Engineer: The site is mostly loops, with prolines and aromatic rings lying among charged side chains. How does a nanobody cover the greasy parts while satisfying the polar ones? The target is a periplasmic fimbrial chaperone from Enterobacterales, possibly a single domain of it.

The target sequence is: MKGTPEDVAGNLRWVETGNKLKVENPTPFYMNLASVTVGGKPITGLEYIPPFADKTLNMPGGTRGDIEWSIITDFGGESHPFHYVLK

The starting nanobody is: QVKLEESGGGLVQAGRSLRLSCAASEHISSDTLMGWFRQAPGKERESVAVIYESIDAISYADSVKGRFTISRDNAKKTLYLQMNSLKPEDTAVYYCAARDFERDEGVSWGQGTQVTVSS

Backbone model:
Amino acid sequence: MKGTPEDVAGNLRWVETGNKLKVENPTPFYMNLASVTVGGKPITGLEYIPPFADKTLNMPGGTRGDIEWSIITDFGGESHPFHYVLK
Amino acid sequence: QVKLEESGGGLVQAGRSLRLSCAASEHISSDTLMGWFRQAPGKERESVAVIYESIDAISYADSVKGRFTISRDNAKKTLYLQMNSLKPEDTAVYYCAARDFERDEGVSWGQGTQVTVSS
Repeated sequence: MKGTPEDVAGNLRWVETGNKLKVENPTPFYMNLASVTVGGKPITGLEYIPPFADKTLNMPGGTRGDIEWSIITDFGGESHPFHYVLK
Repeated sequence: QVKLEESGGGLVQAGRSLRLSCAASEHISSDTLMGWFRQAPGKERESVAVIYESIDAISYADSVKGRFTISRDNAKKTLYLQMNSLKPEDTAVYYCAARDFERDEGVSWGQGTQVTVSS
């Protein structure tokens, strides 16, 4: 049964604009970000993202690269990492 | 932007059932996130049930699990909420919502339909 945030956290969508990083949550679950890196650099100020919502995170200007993230699972631990290659 | 119209609300005794419908003005893709929210007087709007058909994922609020069922009929462009074993605590205005992140349009909301459950 597909019923946990970890099952679908790979469906988060990422958009870079200047020194902002937007994450969109197209899934039915609240996504509680545990870690986010862009090009290996950690992003601070992480938030949970409700269904239907997007959130904007700050990142230093000039930061580019692949995005890795993890979430806090329904069991309270950190998920395996998810990965997105920016074009 | 798609228009959404809720129907099926009303006054009902506790323990009974209602089925809410949400008619969409146009075809809704399987990649469109859809759901039901509710807002009781003096409370914030809360998620009730959400469906992402593209990956067969559904979530329910804990307070409605086992009692409510969300479903879509794509041929009729309609989202449903079957509400069984209704309780006075389910009294609220129920809203239908849709968002397609591939379109830059934000969340579409219906006008709401009142559900009142009497003891």

Analyst: All the structures and outcomes here are computed predictions about the interface, not measurements. Numbering runs sequentially along each chain, with no antibody scheme.

At the start, the target's Phe52 is surrounded by the binder's Leu33, Phe37, Val50, Ala97, Arg99, Phe101 and Val107, while CDR2 lies against the target loop around Pro28. Each mutant is compared with the reference, meaning the best design so far.

Engineer: What happens with I55W and S59I together, both in CDR2?

Analyst: The mutant ranks far worse. In the reference, the binder's Ile55 touches the target's Val8, and its Ser59 hydrogen-bonds to the backbone of target Pro28 while lying against that residue and Phe29. The mutant has no reliable predicted placement. Isoleucine cannot make serine's side-chain bond, and tryptophan needs much more room, but either swap could be responsible.

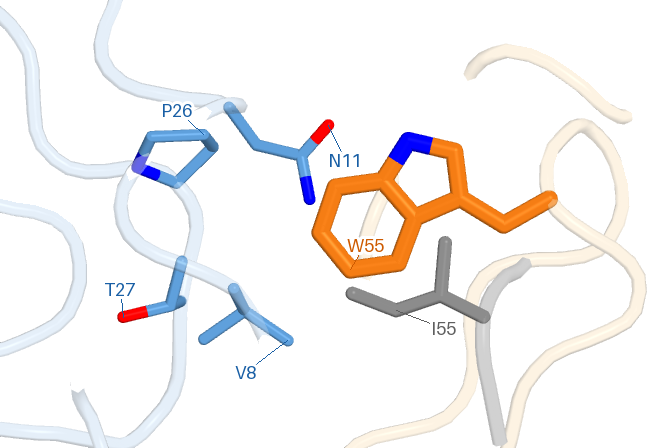
The I55W swap near target Val8, Asn11, Pro26 and Thr27, with the old side chain gray, the new one orange and target residues blue. Throughout, dashed lines are the polar contacts of just the one model drawn; a bond that most other predictions lack is treated as absent in the text.

Engineer: What about G35A in CDR1?

Analyst: It is expected to be a much weaker binder. The binder's Gly35 only grazes target Phe52, yet with alanine the complex cannot be modelled with confidence. The added methyl may take space that the ring needs, or disturb the nanobody locally.

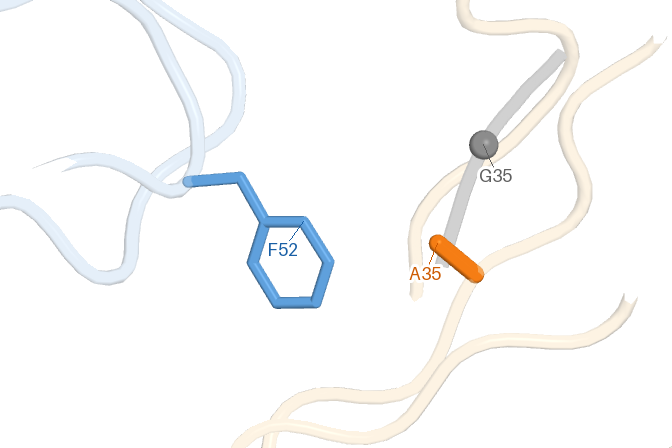
The G35A swap beside target Phe52.

Engineer: And A57I in CDR2?

Analyst: The predicted effect is strongly negative. The binder's Ala57 rests against target Pro28, and isoleucine leaves the docking uncertain. Both side chains are nonpolar, so the likely problem is fitting a larger, branched group into a close contact.

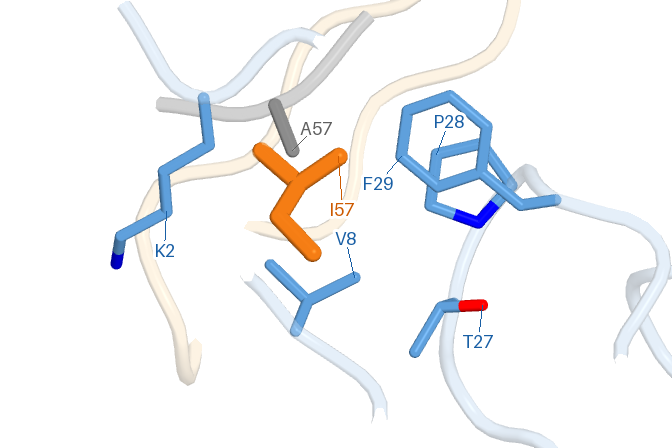
The A57I swap with target Lys2, Val8, Thr27, Pro28 and Phe29.

Engineer: How does G35T fare when combined with Y52L in CDR2?

Analyst: It underperforms badly in silico, with no dependable binding arrangement. Threonine puts a side chain at the binder's Gly35, next to target Phe52, and leucine replaces the binder's Tyr52, which lies against target Pro26 and Pro28. Since alanine alone is so costly at position 35, threonine could account for the result, and we learn little about the leucine.

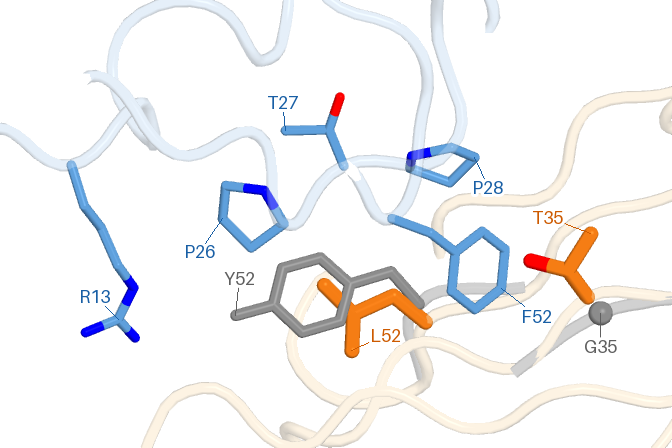
The Y52L and G35T swaps, overlaid on the reference pose, with target Arg13, Pro26, Thr27, Pro28 and Phe52.

Engineer: What does D56R do in CDR2?

Analyst: It ranks better and becomes the reference. The binder's Asp56 makes only glancing contact with target Lys2, and the same is true of arginine. The contacts don't explain the gain, and neither does simple charge pairing, which would favor aspartate near a lysine.

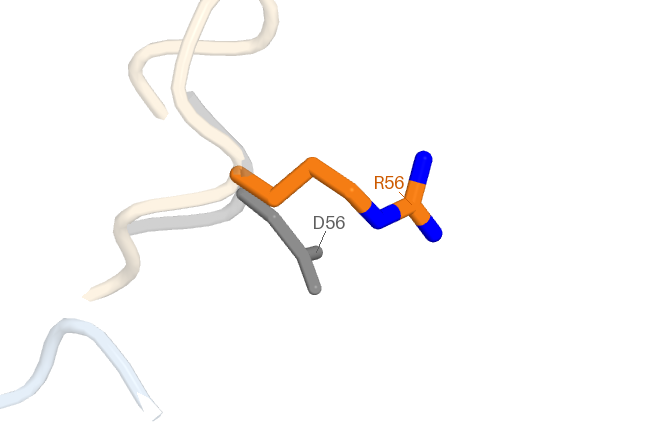
The D56R swap, with no target residue close enough to be drawn.

Engineer: From there, what about R56Y with E102S in CDR3?

Analyst: The pair is computed to be favorable, and both swaps carry forward. Where the binder's Arg56 just brushed target Lys2, Tyr56 forms a backbone-to-backbone hydrogen bond with it. That bond doesn't use the ring, so any help from tyrosine may come through how the loop sits.

The binder's Glu102 forms a salt bridge with target Arg13 in the starting design, but hardly reaches it in the Arg56 design. Ser102 has no lasting target contact, so little seems to be given up. Neither swap can take the credit alone.

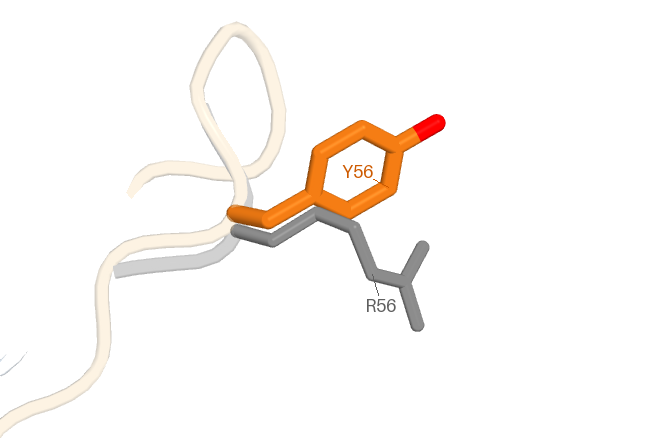
The R56Y swap, with no target residue near enough to appear.

Engineer: How about A98L in CDR3?

Analyst: It is expected to be a weaker binder. Alanine and leucine alike have only marginal contact with target Phe52. The losses are elsewhere: the binder's Ala97 comes away from that ring, and its Tyr52 loses a contact that the reference makes with target Thr27. The extra bulk seems to shift its neighbors while adding nothing to the interface.

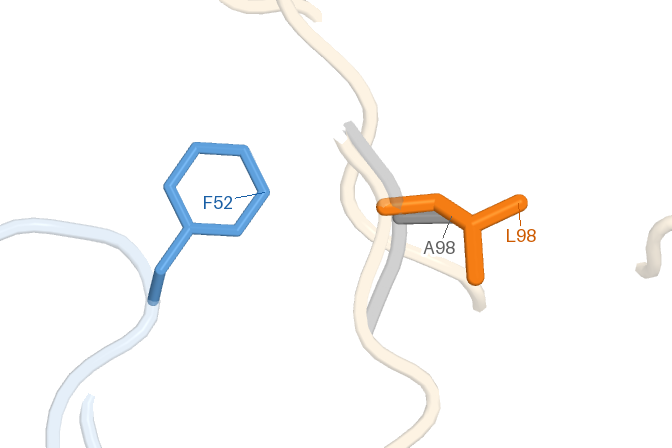
The A98L swap near target Phe52.

Engineer: What is the effect of S59A in CDR2 with R99I in CDR3?

Analyst: It is computed to be highly unfavorable. The binder's Arg99 lies against target Phe52, hydrogen-bonds to its backbone and forms a salt bridge with target Asp54. Isoleucine has no group for those polar interactions, and alanine lacks the hydroxyl that Ser59 offers the backbone of target Pro28. The mutant finds no convincing position on the target, and the two effects can't be separated.

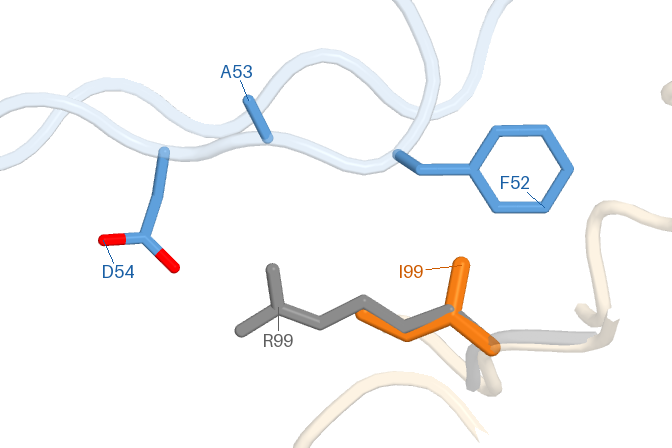
The R99I swap, overlaid on the reference pose, with target Phe52, Ala53 and Asp54.

Engineer: And Y52S on its own?

Analyst: It outperforms the reference in silico and takes its place. The binder's Tyr52 covers target Pro26, Thr27 and Pro28, whereas serine keeps only Pro28. However, the binder's Ile55 now reaches target Pro26 and Thr27, and its Tyr56 gains contact with target Met1. Removing the ring plausibly lets the rest of CDR2 settle closer. A residue can make contacts of its own and still keep its neighbors from making better ones.

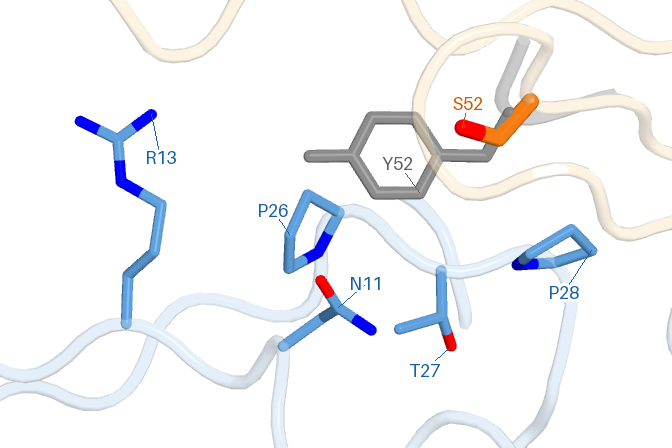
The Y52S swap with target Asn11, Arg13, Pro26, Thr27 and Pro28.

Engineer: What do S52D and R99L do together?

Analyst: That mutant ranks far worse, and its placement is unresolved. Aspartate brings a charge to where the binder's Ser52 meets the nonpolar ring of target Pro28. Leucine cannot reproduce Arg99's bonds to target Asp54 and the backbone of Phe52. Either change could be enough.

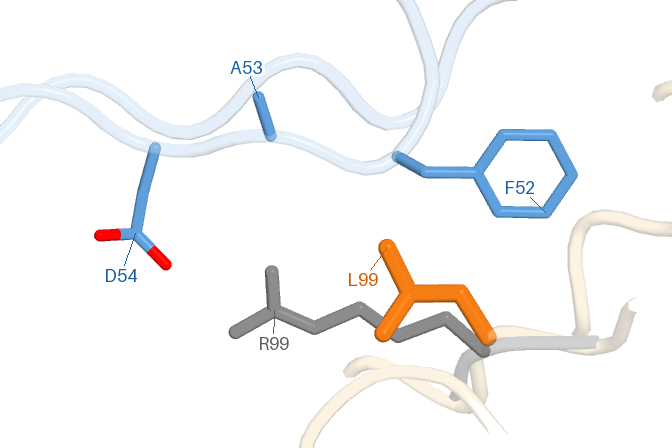
The R99L swap, superposed on the reference pose, with target Phe52, Ala53 and Asp54.

Engineer: How does L33D in CDR1 do alongside Y56W?

Analyst: The predicted effect is negative and large. The binder's Leu33 spans target Pro26, Thr27, Pro28, Pro51 and Phe52, and aspartate retains only Phe52. Trp56 keeps tyrosine's contact with target Met1 and the backbone bond to Lys2.

There are shifts elsewhere too. The binder's Ser47 gains contact and a hydrogen bond with target Tyr30, and its Phe101 gains a backbone hydrogen bond with target Arg13 but leaves Glu24 and Ala53. The likelier cause of the drop is putting a charge on a largely nonpolar patch, though this mutant doesn't isolate it.

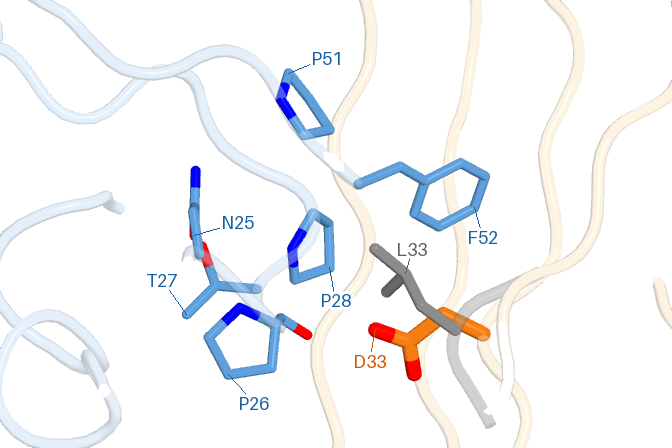
The L33D swap with target Asn25, Pro26, Thr27, Pro28, Pro51 and Phe52.

Engineer: What about I51P in CDR2?

Analyst: It is expected to be a far weaker binder. The binder's Ile51 only skims target Met1 and Pro28, yet proline leaves no trustworthy model of the complex. Proline removes a backbone NH and restricts the chain, so it may distort the strand leading into the loop.

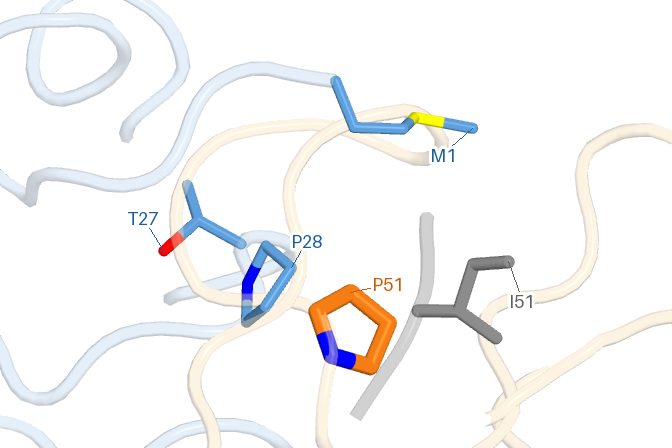
The I51P swap, overlaid on the reference pose, with target Met1, Thr27 and Pro28.

Engineer: And M34W in CDR1?

Analyst: It underperforms in silico. The binder's residue 34 has only a faint contact with target Phe52, whether methionine or tryptophan, so the contacts offer no explanation. This position usually points into a nanobody's core, where tryptophan may be hard to accommodate.

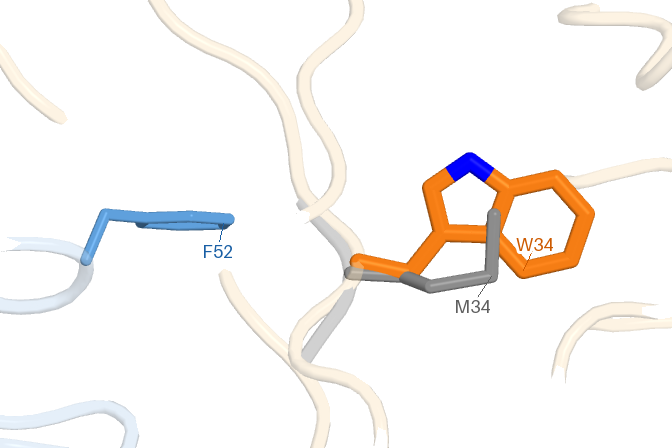
The M34W swap near target Phe52.

Engineer: What does R99Y do as a single swap?

Analyst: It is computed to be strongly unfavorable, with no well-defined docking. This isolates the binder's Arg99. Tyrosine could in principle lie against target Phe52 and donate a hydrogen bond, but it has a different shape and no positive charge for target Asp54. Arginine's combination of reach, charge and hydrogen bonding appears to matter.

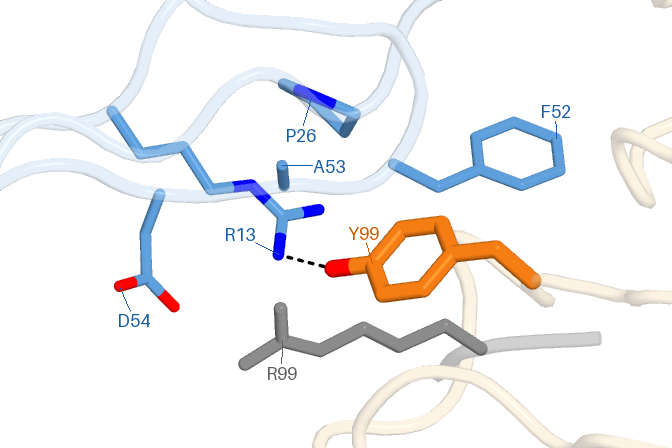
The R99Y swap with target Arg13, Pro26, Phe52, Ala53 and Asp54.

Engineer: How about L33P with R99K?

Analyst: The mutant ranks much worse and can't be placed reliably. Lysine keeps the charge of the binder's Arg99 but lacks the flat guanidinium group, which may be needed to engage target Asp54 and the Phe52 backbone together. Proline shortens Leu33's reach over the target's prolines and constrains CDR1. With both changed, we can't say whether lysine alone would serve.

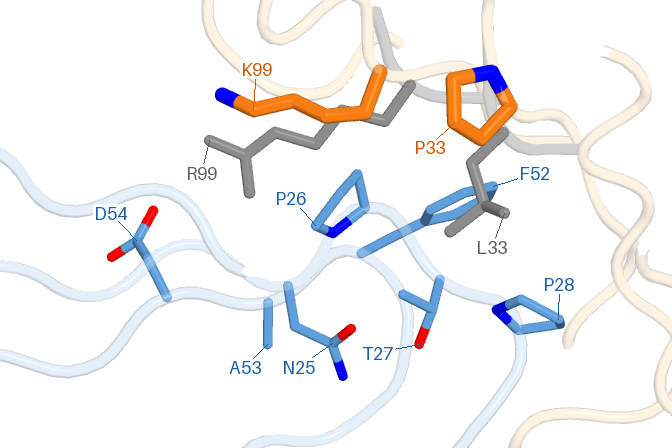
The L33P and R99K swaps with target Asn25, Pro26, Thr27, Pro28, Phe52, Ala53 and Asp54.

Engineer: What happens with I58T in CDR2?

Analyst: The predicted effect is about neutral, and the reference stays. The binder's Ile58 touches target Met1 and shares a backbone hydrogen bond with target Lys2. Threonine still touches Met1 but bonds to that residue's backbone instead. The binder's Tyr56 also loses its bond to Lys2, and Ala57 loses contact with it. This looks like an exchange of one workable arrangement for another.

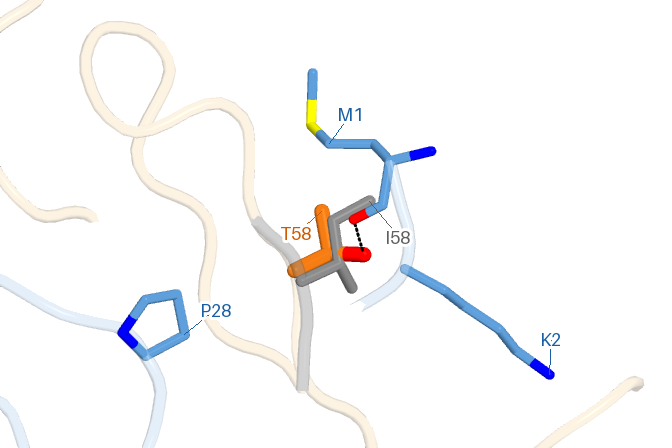
The I58T swap with target Met1, Lys2 and Pro28.

Engineer: And F101S in CDR3?

Analyst: It underperforms by a wide margin in silico. The binder's Phe101 lies across target Glu24, Asn25, Pro26, Phe52 and Ala53, bridging two stretches of the chain. With serine, the predictions don't settle on a bound arrangement, probably because so small a side chain cannot cover that surface.

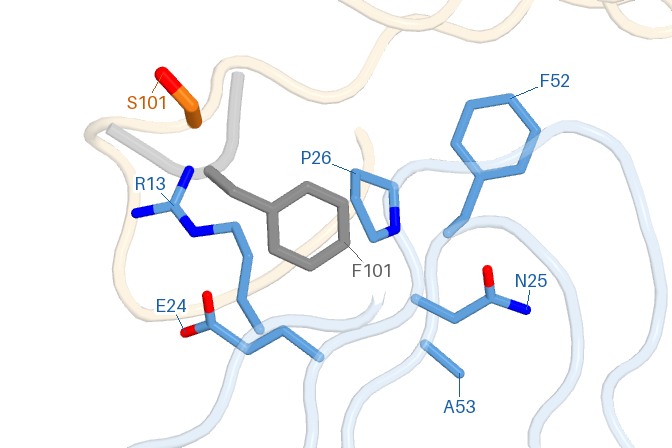
The F101S swap, superposed on the reference pose, with target Arg13, Glu24, Asn25, Pro26, Phe52 and Ala53.

Engineer: Which design comes out best overall?

Analyst: The one carrying Y52S, D56Y by way of arginine, and E102S. It ranks far better than the start, and its interface is predicted with confidence.

Its sequence is: QVKLEESGGGLVQAGRSLRLSCAASEHISSDTLMGWFRQAPGKERESVAVISESIYAISYADSVKGRFTISRDNAKKTLYLQMNSLKPEDTAVYYCAARDFSRDEGVSWGQGTQVTVSS

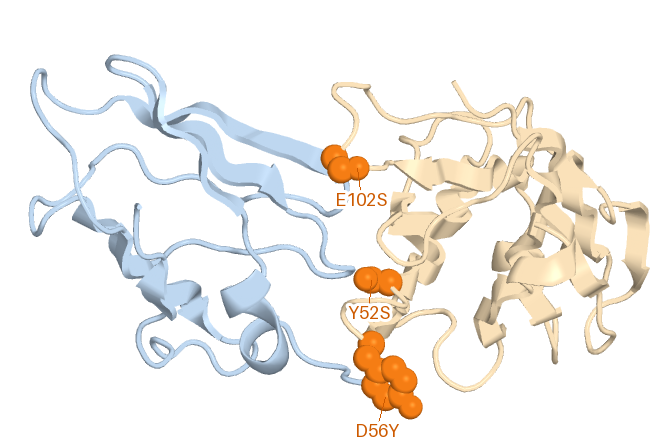
The whole final complex, with the target pale blue, the binder pale orange and side chains that differ from the start as orange spheres.

Engineer: So what does this target want from a binder?

Analyst: The predictions favor a largely nonpolar surround for target Phe52 and the loop from Pro26 to Pro28. The binder's Leu33 and Phe101 bridge the two, with Phe37, Val50, Ala97 and Val107 also lining the ring. They favor arginine at binder position 99, pairing with target Asp54 and the Phe52 backbone. Ser59 bonds to the backbone of target Pro28 and seems worth keeping, though it is never changed alone.

In CDR2, they favor small side chains at 52 and 57, with Ile55 against the target's Val8, Asn11, Pro26 and Thr27. The binder's Tyr56 and Ile58 meet target Met1 and the Lys2 backbone, and threonine serves about as well at 58. The best design needs no salt bridge from position 102.

They disfavor added bulk at binder positions 34, 35, 57 and 98, proline at 51, replacing Arg99, shrinking Phe101 and, less certainly, putting a charge at 33.